The binder covers a largely helical surface of a HEPN domain-containing protein from unclassified Euryarchaeota. At the center of this surface lies a nonpolar patch of phenylalanine and leucine side chains, bordered by polar and charged residues and by several loops. The binder is a helical miniprotein of 65 residues. All structures and outcomes described here come from computational prediction rather than measurement, and real binding may differ.

Target sequence: MTAESVHMTQYADFRRGASLEENPPQLRVESMFLAVFHLIDACAARRNVHIGKHQGVRHELEANPSILGAKTREVWSAFQDIETRLRPKFVYGRSWKREDFDAVFETAGRIETICREVLG

Starting binder sequence: QHILTEDDLEKMGYTAEDAVYLMFEIVAEKDKKKREKLIDKIIEIFGNSPFGNFVDVFVDHVRSR

Predicted structure:
Amino acid sequence: MTAESVHMTQYADFRRGASLEENPPQLRVESMFLAVFHLIDACAARRNVHIGKHQGVRHELEANPSILGAKTREVWSAFQDIETRLRPKFVYGRSWKREDFDAVFETAGRIETICREVLG
Amino acid sequence: QHILTEDDLEKMGYTAEDAVYLMFEIVAEKDKKKREKLIDKIIEIFGNSPFGNFVDVFVDHVRSR
């Protein structure tokens, strides 16, 4: 298996978990976050870049703008908003509202659209 | 009562992804006895970590079904 295909398998696993309404919101959010991380890392793998950890997404995308081209800033800033503002409300026992949940999925959807265009 | 950091978990070989995959396994397990063993496992590994609240909410959800 290629690095890209490994990340796409992980994306599919986490994306399925995010879509299951039976899963609690916290699990759905964390699954969605991990899904888009692996989708970004699949794009990176096409340029022989391994991001490895979600904390490294901005650094690696800025250092390797050929991965996402004109969409580089849009993707890392969207991912960072999920990672630093929204996700902690769900996985670190903070207070969250329905709009926070919706914002995760809307923002992740923008990342998905961009990355899928890159991956073809 | 021990409070593990994320760094402590990583040194033990565990990440947030490991917790989520275990949660998927727990949700999919239909045998109550096997499911409770998996719940014991996730509590043991992640219960005294920054993910502890996440685990507690998840376990309460599964047990209420």
């Amino acid at each position: 298996m290629t690095a890209e295909s490994v990340h796409m398998t992980q994306y599919a696993d986490f994306r399925r978990g995010a879509s299951l309404e039976e899963n609690p919101p916290q699990l759905r959010v964390e699954s969605m976050f991990l899904a888009v991380f692996h989708l970004i890392d699949a794009c990176a793998a096409r340029r022989n870049v391994h991001i490895g950890k979600h904390q490294g997404v901005r650094h690696e995308l800025e250092a390797n703008p050929s991965i996402l081209g004109a969409k580089t800033r849009e993707v890392w800033s969207a991912f960072q908003d999920i990672e630093t503002r929204l996700r902690p409300k769900f996985v670190y026992g903070r207070s969250w509202k329905r709009e926070d949940f919706d914002a995760v999925f809307e923002t992740a959807g923008r990342i998905e659209t961009i990355c899928r265009e890159v991956l073809g | 009562q021990h409070i593990l950091t994320e760094d402590d978990l990583e040194k033990m070989g565990y990440t947030a992804e490991d917790a989520v995959y275990l949660m998927f396994e727990i949700v999919a397990e239909k045998d109550k006895k096997k499911r409770e063993k998996l719940i014991d496992k996730i509590i043991e590994i992640f219960g005294n970590s920054p993910f502890g609240n996440f685990v507690d909410v998840f376990v309460d959800h599964v047990r209420s079904r």

In the starting design, the binder's second helix lays Val20, Met23 and Phe24 across the patch formed by target Phe14, Leu27 and Leu34. On the same helix, Glu17 and Tyr21 form hydrogen bonds with target His38 and Asp13, respectively. The binder's fourth helix brings Phe54 and Phe58 against target Leu27, while its first helix offers Glu10 for a salt bridge with target Lys53. Every mutation is made in the binder, on the best design so far.

The first design carries Phe51Tyr+Phe58Tyr, adding a hydroxyl to two rings of the fourth helix. Phe51 rests on target Tyr92, and Phe58 on target Pro24 and Leu27. The pair is predicted to render the binder far less potent at binding than the starting design, and it is set aside. Tyr51 shifts to target Val91, while Tyr58 keeps the same neighbors. A hydroxyl may be costly to strip of water in these nonpolar surroundings, but the loss cannot be assigned to either mutation alone.

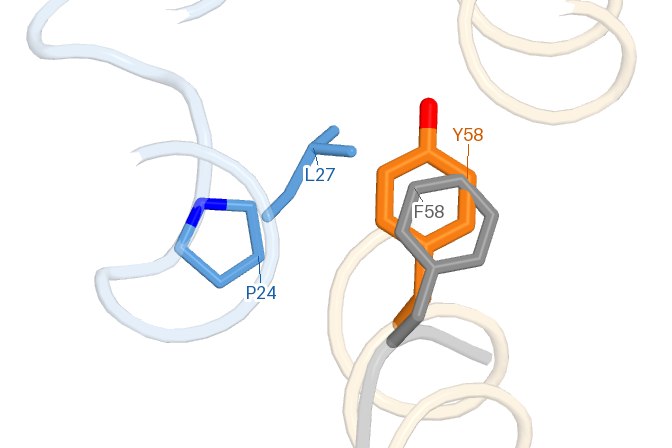
Phe58Tyr is shown with the old side chain in gray, the new one in orange, and target Pro24 and Leu27 in blue. Throughout, dashed lines are the polar contacts of just the one model drawn; the description keeps to bonds found in a majority of the models.

Phe51Leu replaces the ring that rests on target Tyr92 with a smaller aliphatic group. Computed against the starting design, the outcome is about flat for binding, and Phe51 stays. Leu51 leaves target Tyr92 and only grazes target Val91, which suggests that the original contact between the two rings contributes little.

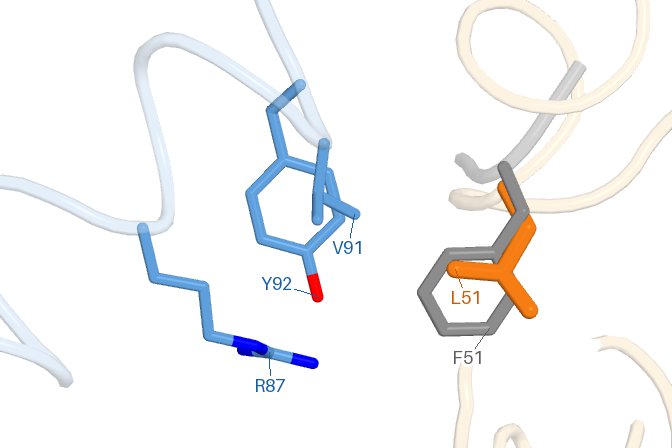
Phe51Leu is shown with target Arg87, Val91 and Tyr92.

Glu17Trp alters a second-helix residue that lies against target Phe14, Leu34 and His38 and forms a hydrogen bond with the histidine. In the presence of this mutation, predicted binding appears diminished, so it is not kept. The tryptophan touches all three residues and reaches target Phe37 as well, but the hydrogen bond is gone. The added nonpolar contact probably fails to make up for the loss of an acidic partner for the histidine.

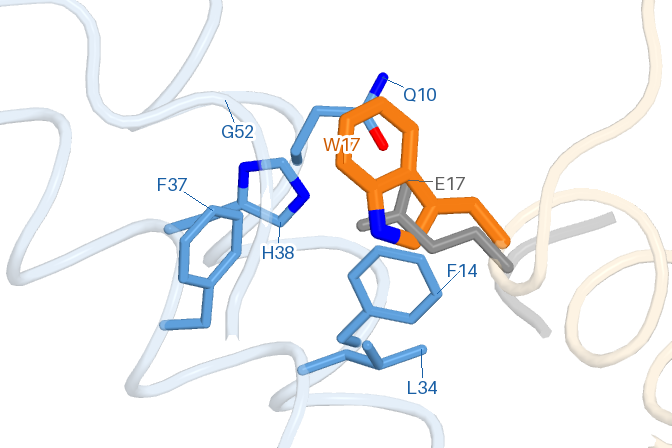
Glu17Trp is shown with target Phe14, Leu34, Phe37 and His38.

Glu17Asp shortens the same glutamate, the partner of target His38, by one methylene group. This change increases the binder's predicted affinity, and the design becomes the best so far. Asp17 keeps the hydrogen bond and still lies against target Phe14 and His38, while binder Ala16 takes up contact with target Leu34. Elsewhere, binder Glu6 gains a hydrogen bond to target Gln55, binder Glu10 settles against target Lys53, and binder Phe58 loses touch with target Pro24. A shorter acid may let the helix sit more snugly, and it has less flexibility to give up on binding. Asp17 is carried forward.

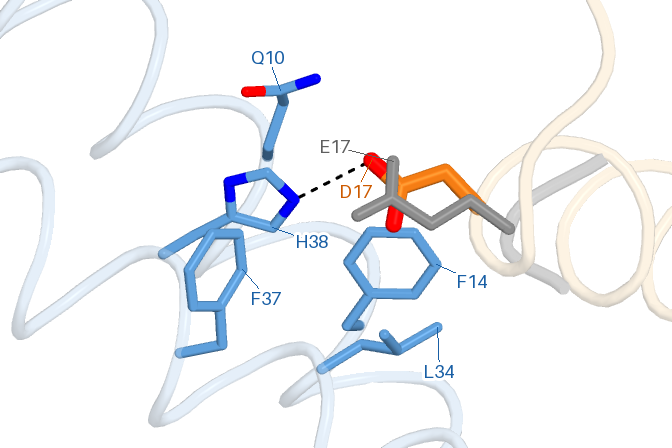
Glu17Asp is shown with target Phe14, Leu34 and His38.

Phe24Ser puts a small polar group in place of the second-helix ring that spans target Phe14, Gly17 and Leu27. Under this mutation, the interface is expected to become much weaker, and Phe24 is retained. Serine makes no lasting contact with the target. Binder Val57 also parts from target Gln26, although binder Phe51 gains contact with target Val91. The likely cause is the loss of nonpolar cover over the central patch.

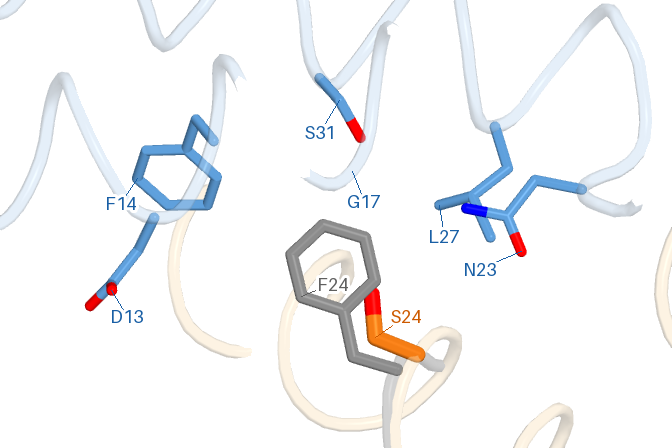
Phe24Ser is shown with target Phe14, Gly17 and Leu27.

Phe51Trp enlarges a ring that, in the best design so far, only brushes target Arg87. The predicted outcome for engagement of the target is essentially no change, and the mutation is not adopted. Trp51 makes only glancing contact with target Glu30 and Arg87, while binder Phe58 regains target Pro24. With both leucine and tryptophan tolerated, position 51 seems to lie at the margin of the interface, where size matters little.

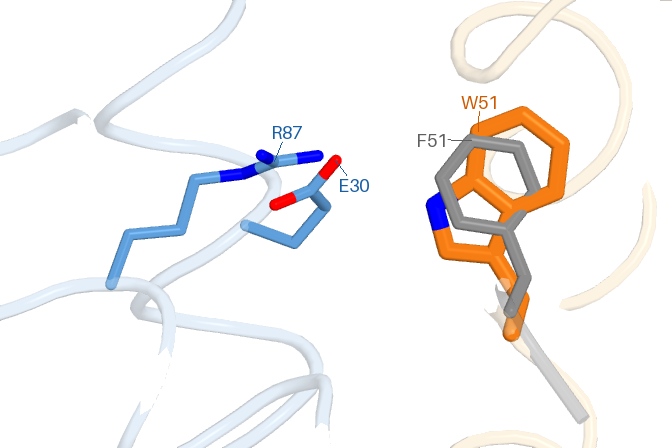
Phe51Trp is shown with target Glu30 and Arg87.

Tyr21Leu+Val57Ser changes both of the main contact helices. Tyr21 lies against target Asp13 and Phe14, with a hydrogen bond to the aspartate, and Val57 leans on target Gln26. The pair is predicted to leave the binder about as potent as the best design so far, and is not carried forward. Leu21 keeps only target Phe14, and Ser57 scarcely reaches target Gln26. Binder Glu6 switches its hydrogen bond from target Gln55 to Tyr92, binder Phe24 meets target Ser31, and binder His61 bonds to the backbone of target Glu22. Either the lost contacts are minor or these gains offset them.

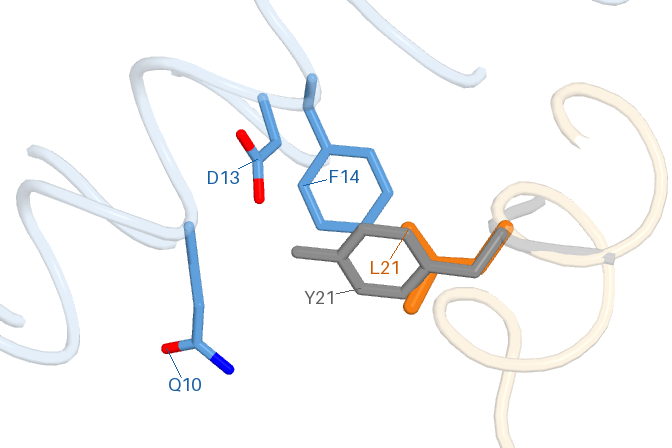
Tyr21Leu is shown with target Gln10, Asp13 and Phe14.

Tyr21Lys places a flexible, positively charged side chain where the tyrosine meets target Asp13 and Phe14. Computed against the best design so far, binding is roughly level, and Tyr21 stays. The lysine lies along target Phe14 and forms a hydrogen bond with target Gln10. Tyrosine, leucine and lysine all offer hydrocarbon surface to that phenylalanine, which may be why the bond to target Asp13 seems dispensable.

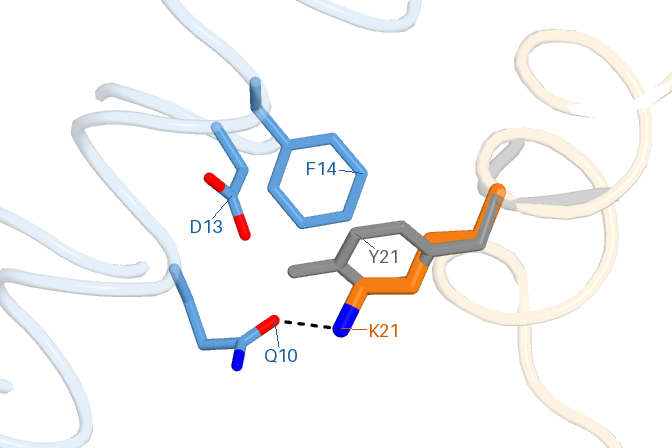
Tyr21Lys is shown with target Gln10, Asp13 and Phe14.

Val57Thr exchanges a methyl group for a hydroxyl on the fourth-helix residue beside target Gln26. With threonine present, modelled binding appears unaffected, and valine is kept. Thr57 only skims the glutamine, so close contact with this polar border residue is probably worth little.

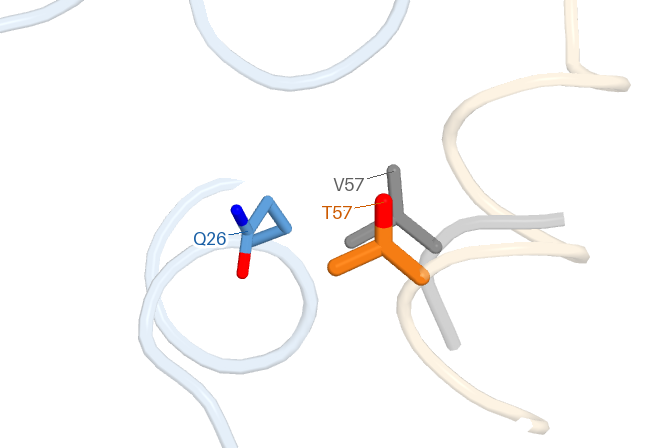
Val57Thr is shown with target Gln26.

Val20Tyr+Val27Leu enlarges two residues of the second helix. Val20 nestles among target Phe14, Leu27, Glu30 and Leu34, whereas Val27 lightly touches target Asn23 and Leu27. Together the changes sharply decrease the binder's predicted affinity, and both are dropped. The binder can no longer be placed reliably on the target, so no new contacts can be described. Crowding by a tyrosine in the space that holds Val20 is a plausible cause, though neither mutation is tested alone.

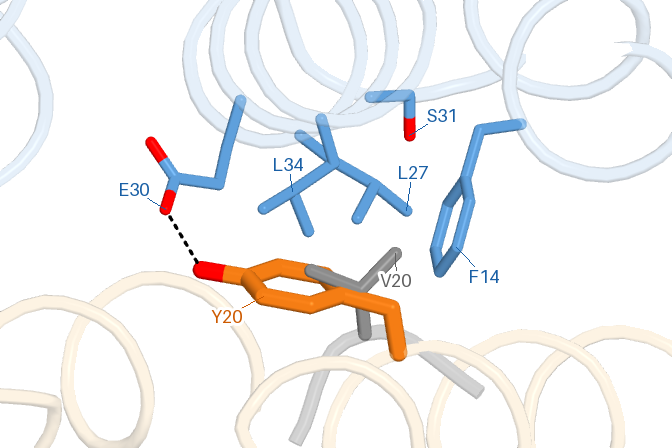
Val20Tyr is shown with target Phe14, Leu27, Glu30, Ser31 and Leu34.

Phe54Glu+Phe58Tyr brings polar groups to the fourth helix. Phe54 contacts target Gln26, Leu27, Glu30 and Val91 and shares a backbone hydrogen bond with that valine, while Phe58 rests on target Leu27. Under these mutations, the modelled interface becomes far weaker, and the pair is discarded. Glu54 retains only target Gln26 and Glu30, placing one negative charge close to another. Tyr58 touches target Pro24 and Leu27 and forms a hydrogen bond with target Asn23, and binder His61 gains one with the backbone of target Glu22. Charge repulsion and lost nonpolar contact may outweigh these bonds, but Tyr58, present in an earlier unfavorable pair, could share the blame.

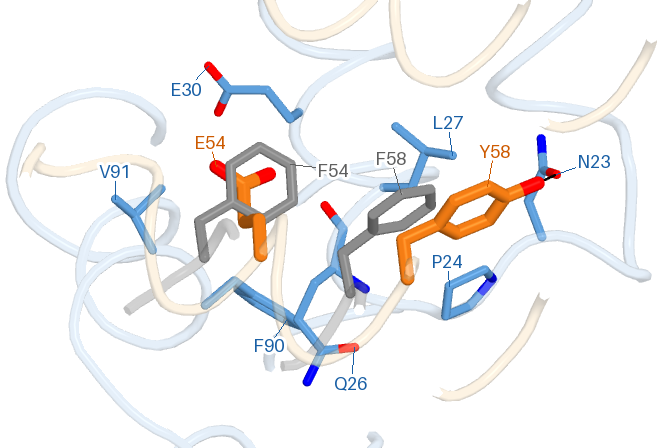
Phe54Glu+Phe58Tyr is shown with target Asn23, Pro24, Gln26, Leu27, Glu30 and Val91.

Phe24His substitutes a smaller, polar ring for the one covering target Phe14, Gly17 and Leu27. The predicted outcome for engagement is a large loss, and Phe24 stays. His24 keeps target Gly17 and Leu27 and forms a hydrogen bond with target Ser31, but it loses target Phe14, and several contacts shift elsewhere. As with serine, a polar side chain seems poorly suited to this patch, and the new bond probably does not repay the cost of burying it.

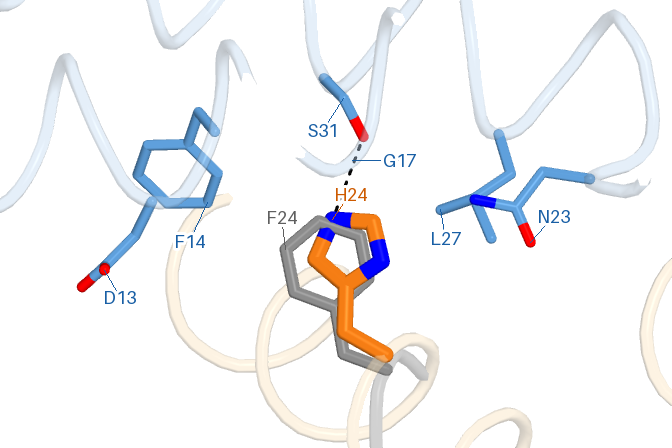
Phe24His is shown with target Phe14, Gly17, Leu27 and Ser31.

Asn53Gln lengthens a fourth-helix amide that lies against target loop residues Tyr92 and Gly93 and bonds to the glycine's backbone. The mutation is expected to leave the binder about equally potent, and it is not retained. Gln53 touches only the glycine and lacks the hydrogen bond, while target Tyr92 gains a bond from binder Glu6 and contact with binder Phe51. This loop can apparently be held in several comparable ways.

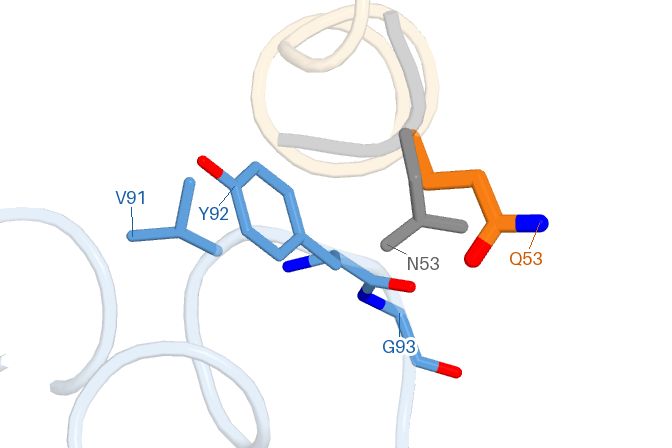
Asn53Gln is shown with target Val91, Tyr92 and Gly93.

Phe54Leu+Phe58Val replaces two rings with smaller aliphatic side chains. Both rings touch target Leu27, and Phe54 also meets target Gln26, Glu30 and Val91. Computed against the best design so far, the outcome is positive for binding, and both mutations are carried forward with Asp17. Leu54 lies against target Gln26 and Glu30, without the backbone bond to target Val91, and Val58 stays on target Leu27. Binder Phe24 now reaches target Ser31 and binder Val27 meets target Glu22 and Asn23, although binder Glu10 no longer lies against target Lys53. Less bulk on the fourth helix may allow the second to seat better, but the credit belongs to the pair.

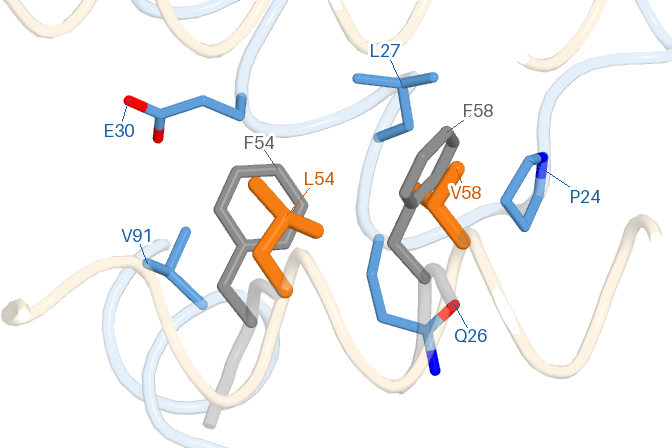
Phe54Leu+Phe58Val is shown with target Pro24, Gln26, Leu27, Glu30 and Val91.

Phe24Val removes the ring that now touches target Phe14, Gly17, Leu27 and Ser31. In the presence of valine, predicted binding appears largely unaffected, and Phe24 remains. Val24 contacts only target Leu27, while binder Val20 picks up target Ser31. Set beside serine and histidine, this result suggests that nonpolar character matters more here than size or aromaticity. The comparison is imperfect, because only valine is tested alongside binder Leu54 and Val58.

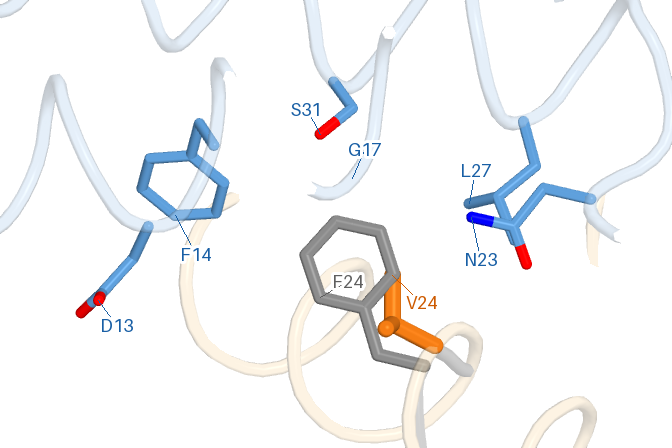
Phe24Val is shown with target Phe14, Gly17, Leu27 and Ser31.

Pro50Val changes the loop before the fourth helix, where the proline makes only faint contact with target Val91 and Tyr92. The change raises the binder's predicted affinity and is carried forward in a new best design so far. Val50 touches the same residues just as faintly, so its own contacts do not explain the gain. Binder Asp17, Phe51 and Asn53 gain contact with target His38, Val91 and Gly93, respectively. Meanwhile, binder Val27 leaves target Asn23, and binder Asn53 loses a hydrogen bond to the backbone of target Val91. Releasing proline's constraint on the backbone may let the neighboring residues settle differently.

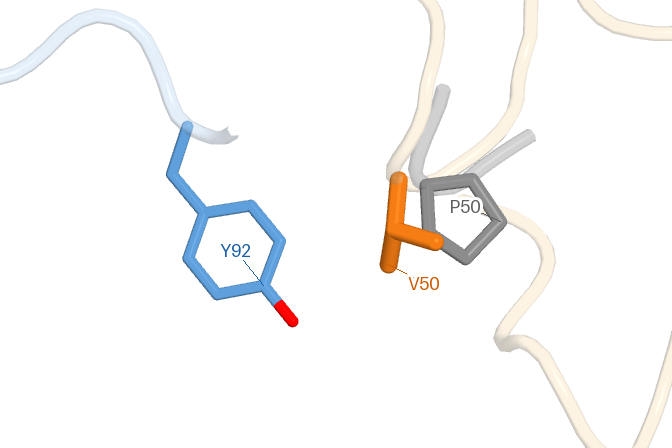
Pro50Val is shown with target Tyr92.

Asn53Asp turns the amide beside target Tyr92 and Gly93 into an acid of similar shape. Under this mutation, the interface is expected to become neither appreciably stronger nor weaker, and Asn53 stays. Asp53 keeps both contacts, perhaps because the site is open enough to water to accommodate a charge.

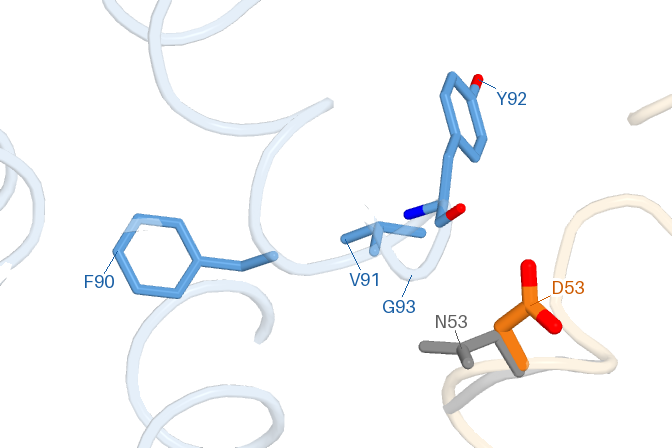
Asn53Asp is shown with target Phe90, Val91, Tyr92 and Gly93.

The best design overall carries Glu17Asp+Pro50Val+Phe54Leu+Phe58Val. It is predicted to bind far better than the starting design, and its interface is modelled with confidence.

Final binder sequence: QHILTEDDLEKMGYTADDAVYLMFEIVAEKDKKKREKLIDKIIEIFGNSVFGNLVDVVVDHVRSR

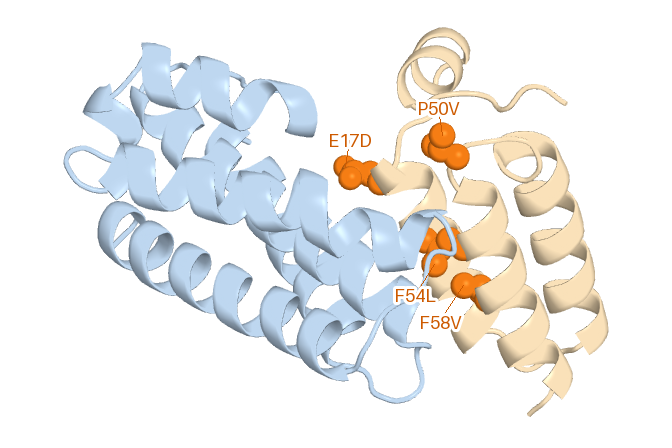
The whole final complex is shown with the target in pale blue, the binder in pale orange, and the side chains that differ from the start as orange spheres.

For this target, the predictions favor a binder that covers target Phe14, Leu27 and Leu34 with nonpolar side chains, chiefly from binder positions 20, 23, 24, 54 and 58. A compact valine fits at 20, phenylalanine or valine serves at 24 in the setting tested, and leucine with valine at 54 and 58 is preferred to two phenylalanines. At the border, they favor a short acid at binder position 17 to bond with target His38, and valine over proline at binder loop position 50. Binder Glu6 and Glu10 form modelled salt bridges with target Arg87 and Lys53, though they, like binder Met23, are untested by mutation. Binder positions 21, 51, 53 and 57 accept some variety.

The predictions argue against polar side chains at binder position 24 and tryptophan at 17. Less certainly, since the evidence comes from paired mutations, they also disfavor a bulky ring at 20, tyrosine at 58, and a negative charge at 54, where it would face target Glu30.